Biochemist: The target is an acetyltransferase (GNAT) domain-containing protein from Lentibacter.

Target sequence: MSVAQAHIWHLPRLLGILWAGTRGQGPVARRRDEDARAMAKVILQGKVQLWRSEGRARAFLVRDGVRIHALYTSPDWRGQGGGAALVGRAQDQIGRLELYAAEHNSGARQFYLRHGFREVSRSHGAGNDEGIPDILMAWERPMG

Starting minibinder sequence: SVVVAYEPVGPPERIDEAVLEDRLRRAGAEVVFRQPFYAVWRLDDDHYVVIDGDLAQVYRLLR

Structural biologist: Every structure and every verdict on binding here comes from computation rather than experimental measurement.

Biochemist: What does V32I do in the binder's second strand?

Structural biologist: It is computed to be favorable. Val32 only grazes the target's Ile8, Trp9 and Pro12, whereas Ile32 packs against Trp9 and Pro12. The extra carbon probably lets it reach this nonpolar helical surface. The binder's Tyr6 stops packing against target His7 but keeps its hydrogen bond there. This design becomes the parent.

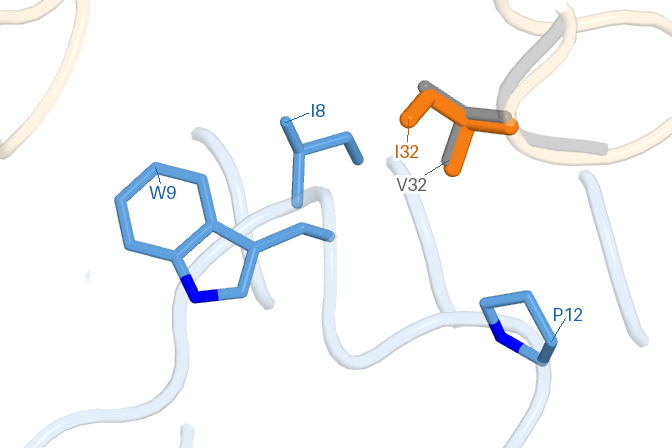
V32I, with the old side chain in gray, the new one in orange, and target residues Ile8, Trp9 and Pro12 in blue. Throughout, dashed lines are the polar contacts of just the one model drawn; the discussion ignores those that don't recur across predictions.

Biochemist: How does Y6I fare in the first strand?

Structural biologist: The modelled interface deteriorates sharply, so the parent stays. Tyr6 hydrogen-bonds to the target's His7 and the backbone of Ile8, and lies against Ile8 and Leu44. With isoleucine, no reliable binding arrangement emerges. A shorter side chain without a hydroxyl presumably cannot do both jobs.

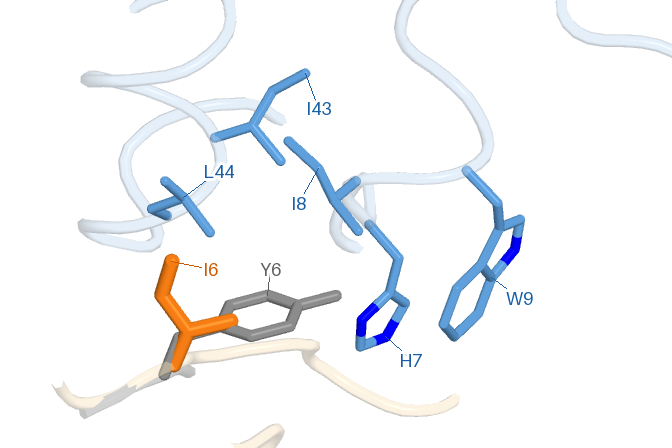
Y6I, laid onto the parent's pose, with target residues His7, Ile8, Trp9, Ile43 and Leu44.

Biochemist: And I32E, back in the second strand?

Structural biologist: That is expected to reduce affinity greatly. The binder can no longer be placed with confidence, and Ile32 is retained. The target's Trp9 and Pro12 offer nonpolar rings, which probably give a carboxylate little in return for shedding its water.

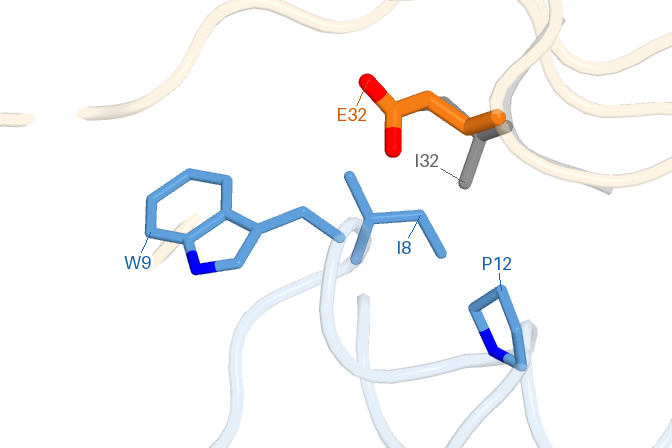
I32E beside target residues Ile8, Trp9 and Pro12.

Biochemist: What about Y38D in the third strand?

Structural biologist: It is predicted to be strongly deleterious and is dropped. Tyr38 rests on Ala36, Arg37 and Ala40 of a target helix, while the aspartate design has no dependable pose. An acid might seem suited to a nearby arginine, but it probably cannot replace the broad surface of the ring.

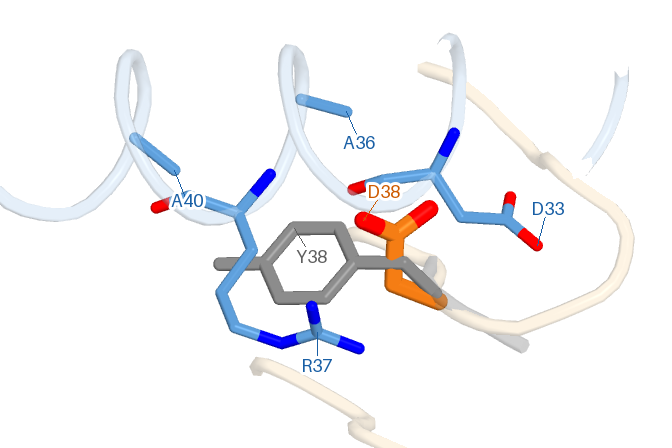
Y38D, superimposed on the parent's pose, with target residues Asp33, Ala36, Arg37 and Ala40.

Biochemist: What happens with Y6V?

Structural biologist: This substitution is computed to be highly unfavorable, so Tyr6 remains. The binder's placement becomes uncertain. Like isoleucine, valine suits a strand, but its side chain cannot hydrogen-bond to target His7 or the Ile8 backbone. Hydrophobicity alone appears insufficient here.

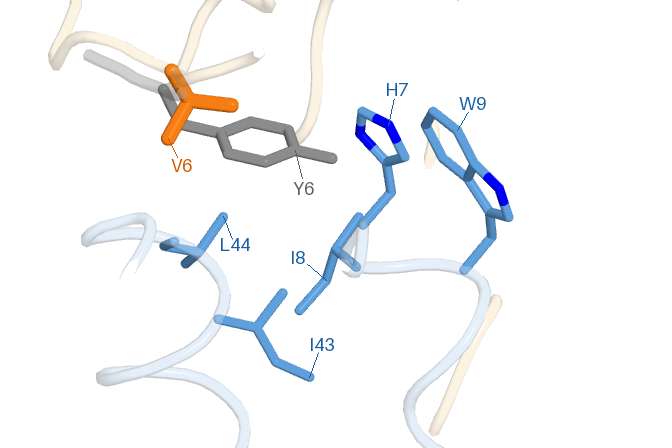
Y6V among target residues His7, Ile8, Trp9, Ile43 and Leu44.

Biochemist: How does Y38Q compare with the parent?

Structural biologist: The modelled interface deteriorates severely, and the parent is unchanged. No convincing pose replaces the one with tyrosine against target Ala36, Arg37 and Ala40. Glutamine is neutral, so charge is unlikely to be the whole explanation for the aspartate result. Both designs lose the aromatic ring.

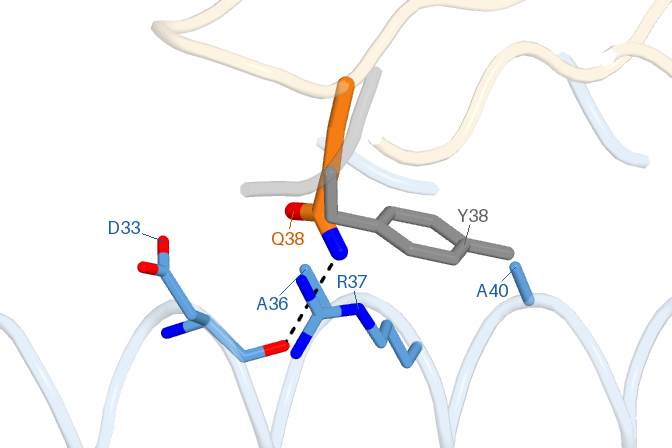
Y38Q with target residues Asp33, Ala36, Arg37 and Ala40.

Biochemist: What is the prediction for D52A in the fourth strand?

Structural biologist: It is expected to reduce affinity substantially. Asp52 packs against the target's Arg37 and forms a salt bridge with it, while alanine makes only glancing contact. Losing that charge pairing is the likely cost, and Asp52 stays.

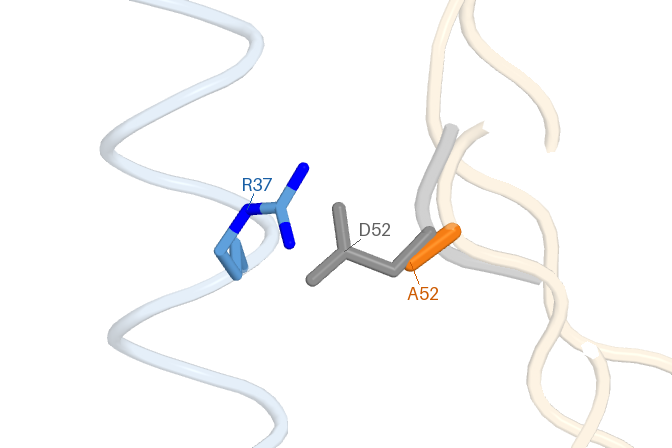
D52A next to target residue Arg37.

Biochemist: And Y59R in the fifth strand?

Structural biologist: Arginine is predicted to be very deleterious there and is not kept. Tyr59 leans on target Leu44, but the new design has no trustworthy pose. An added positive charge may be unwelcome on a face that meets target Arg37, although no contact establishes that.

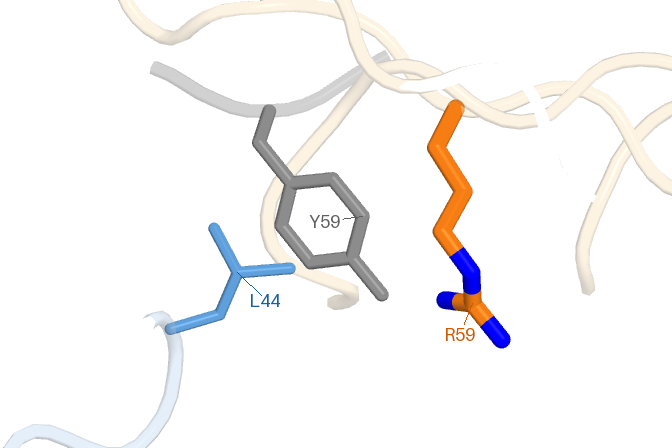
Y59R, overlaid on the parent's pose, with target residue Leu44.

Biochemist: What does F33Y do in the second strand?

Structural biologist: The modelled interface improves, and Tyr33 joins the parent. Phe33 sits against the target's Leu11, Pro12, Leu15 and Ala36, and tyrosine keeps all but Pro12 in this model. The ring still suits that nonpolar patch, but its hydroxyl shows no hydrogen bond to the target, so the contacts leave the gain unexplained.

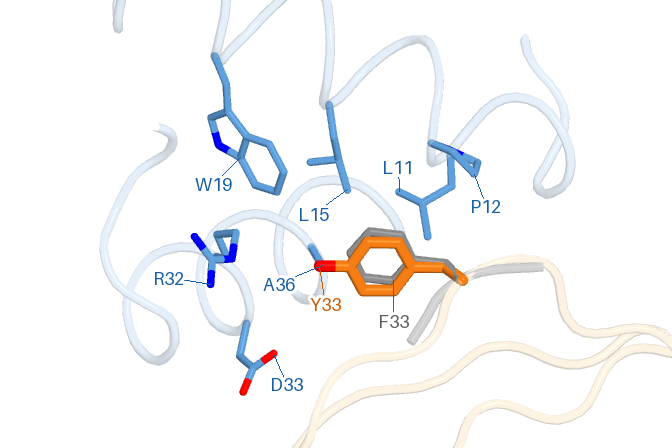
F33Y with target residues Leu11, Pro12, Leu15, Trp19, Arg32, Asp33 and Ala36.

Biochemist: How about V4P, in the loop near the binder's N-terminus?

Structural biologist: It is expected to enhance affinity and is carried forward. Val4 brushes target Gln45, and Pro4 lightly touches Leu44 as well. Next door, the binder's Ala5 gains a backbone-to-backbone hydrogen bond with Leu44. Proline restricts the chain, so it may help by positioning its neighbor.

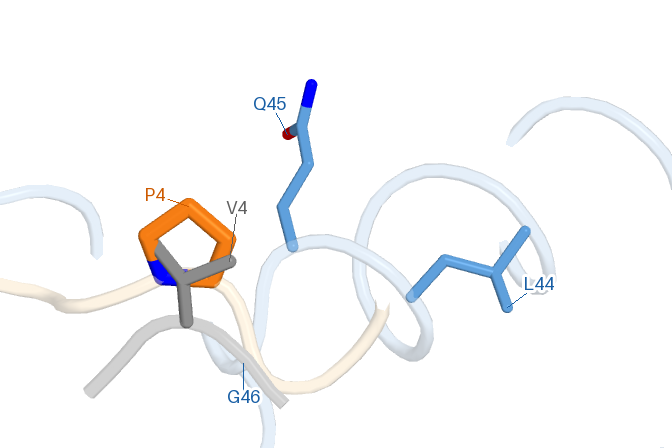
V4P near target residues Leu44, Gln45 and Gly46.

Biochemist: What comes of Y38D+Y48F, in the third and fourth strands?

Structural biologist: The pair is computed to be strongly unfavorable, and neither is kept. In the parent, Tyr38 covers target Ala36, Arg37 and Ala40, and Tyr48 meets target Ile8 and Trp9. The new design cannot be positioned reliably. Y38D alone has a similar effect in an earlier parent and could account for this, leaving the effect of Y48F unknown.

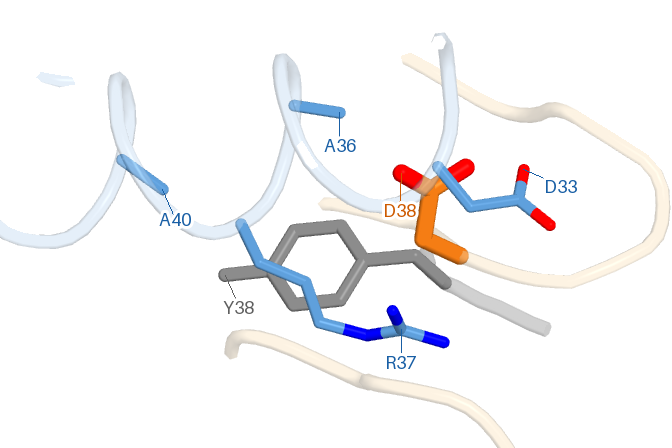
The Y38D substitution with target residues Asp33, Ala36, Arg37 and Ala40.

Biochemist: And P4S+L61S, in the N-terminal loop and fifth strand?

Structural biologist: Together they are expected to reduce affinity sharply, so the parent stands. Ser4 retains only a faint contact with target Gln45, and Ser61 has no stable partner where Leu61 packs against target Trp9. A looser loop and lost hydrophobic packing could both contribute, but this design cannot separate them.

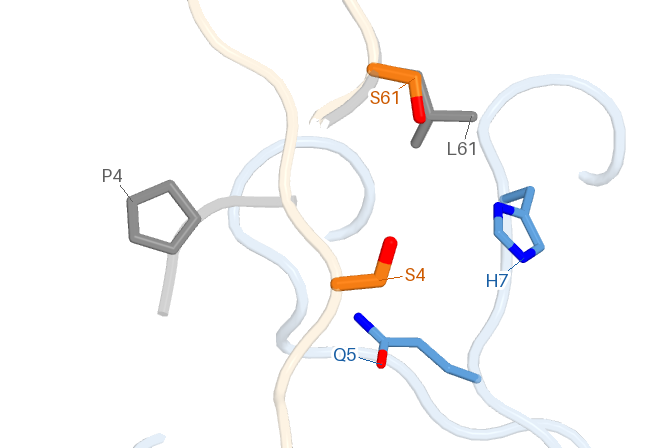
P4S+L61S, with the parent binder laid onto the new pose and target residues Gln5 and His7 drawn.

Biochemist: What about F37G+Y38F, where a loop leads into the third strand?

Structural biologist: This combination is predicted to be beneficial and becomes the parent. Phe37's packing against target Asp33 gives way to a hydrogen bond from the Gly37 backbone to target Arg37. Phe38 keeps the tyrosine's contacts with Ala36, Arg37 and Ala40. Elsewhere, binder Gln35 gains a hydrogen bond to the Asp33 backbone, while binder Ala5 loses its bond to target Leu44. Glycine may let the loop settle differently, but neither substitution can be credited alone.

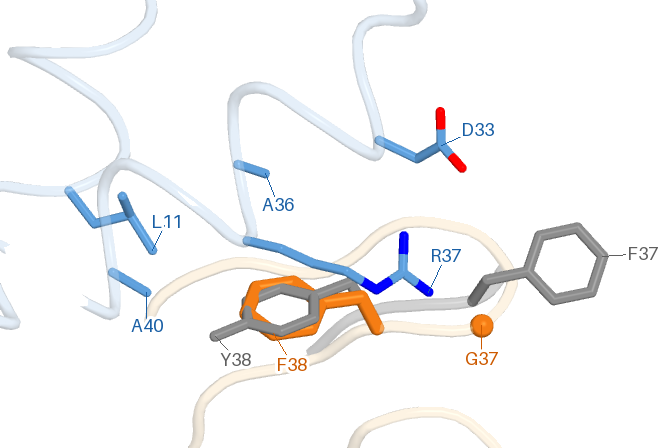
F37G+Y38F with target residues Leu11, Asp33, Ala36, Arg37 and Ala40.

Biochemist: How does Y6Q+F38M fare, in the first and third strands?

Structural biologist: The modelled interface deteriorates greatly, and both rings stay. Gln6 hydrogen-bonds to the backbones of target Ile8 and Ile43 and still touches Leu44. However, it lacks the His7 hydrogen bond, Ile8 packing and backbone bond to Leu44 that Tyr6 has in this parent. Met38 reaches target Ala36 and Arg37 but misses Ala40, and binder Asp52 stops packing against Arg37. New contacts from binder Val3 and Ala5 to target Gln5, and from binder Val40 to target Ile8, apparently do not compensate. Either substitution or both could be responsible.

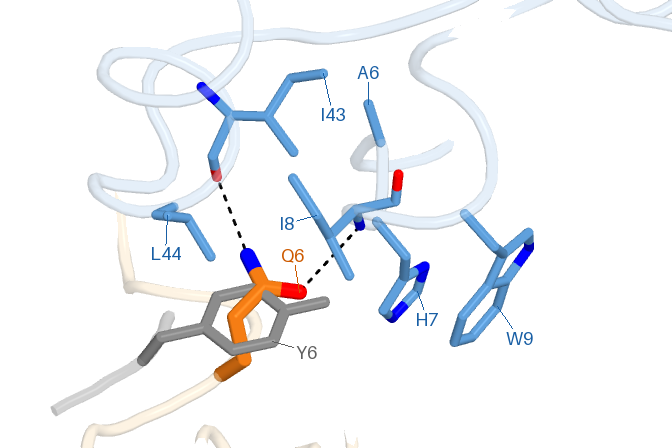
The Y6Q substitution with target residues Ala6, His7, Ile8, Trp9, Ile43 and Leu44.

Biochemist: What does L61T do in the fifth strand?

Structural biologist: It is computed to be unfavorable, so Leu61 is retained. Threonine, like serine, makes no lasting contact with the target. This single substitution suggests that leucine's longer, nonpolar side chain is useful for reaching target Trp9.

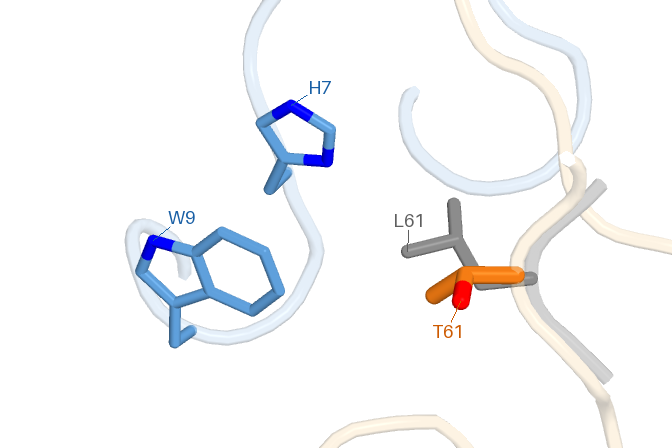
L61T with target residues His7 and Trp9.

Biochemist: And Y59E in the same strand?

Structural biologist: It is predicted to be roughly neutral, and the parent keeps Tyr59. Glu59 still lies against target Leu44, presumably through its methylene groups, although binder Asp52 loses its packing against target Arg37. A ring therefore seems dispensable here, and the arginine result more plausibly reflects that residue's positive charge or shape.

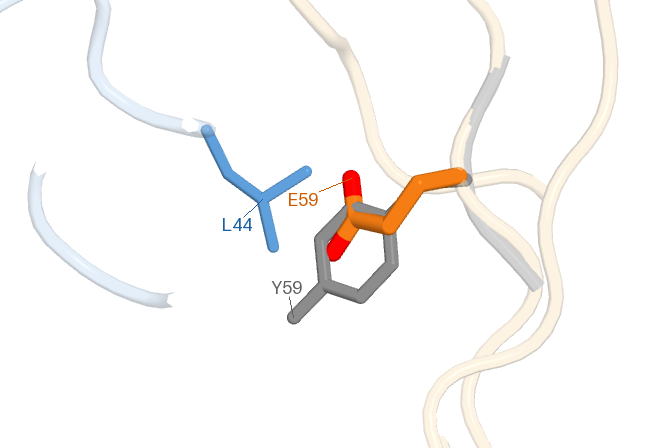
Y59E beside target residue Leu44.

Biochemist: Which design ranks highest overall?

Structural biologist: The one carrying V4P+V32I+F33Y+F37G+Y38F. It is computed to be far more favorable than the starting design, and its interface is modelled with confidence.

Its sequence is: SVVPAYEPVGPPERIDEAVLEDRLRRAGAEVIYRQPGFAVWRLDDDHYVVIDGDLAQVYRLLR

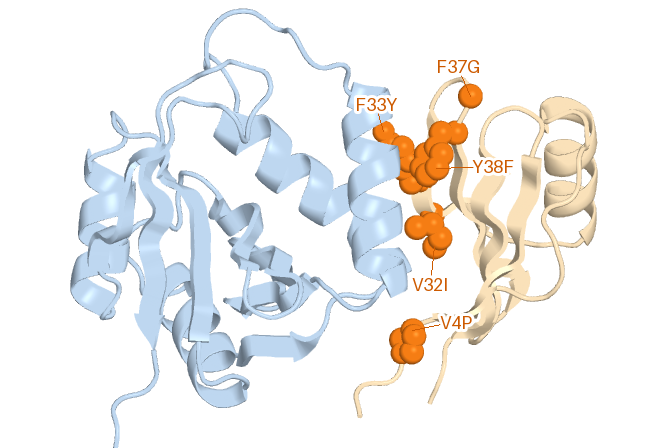
The whole final complex, with the target in pale blue, the binder in pale orange, and side chains that differ from the start as orange spheres.

Biochemist: What does this target want from a binder?

Structural biologist: The predictions favor a sheet that lays nonpolar side chains across the target's helices, supported by well-placed polar contacts. At binder position 6 they favor tyrosine, which combines packing against target Ile8 and Leu44 with hydrogen bonds to His7 and the Ile8 backbone. At position 38 they favor an aromatic ring, tyrosine or phenylalanine, over target Ala36, Arg37 and Ala40, with binder Asp52 pairing with that arginine.

Around target Trp9, the preferred binder residues are the hydrophobic Ile32 and Leu61. Binder Tyr48 packs there too, though it is never varied alone. Tyrosine is favored at position 33, where in the final model it touches target Leu11, Pro12, Leu15, Trp19 and Ala36. In the binder's loops, the predictions favor Pro4, and Gly37 in combination with Phe38, possibly for the backbone shapes they allow.

They disfavor isoleucine or valine at position 6, glutamate at 32, aspartate or glutamine at 38, alanine at 52, and small polar residues at 61. Position 59 accepts either tyrosine or glutamate against target Leu44, but the predictions argue against arginine there.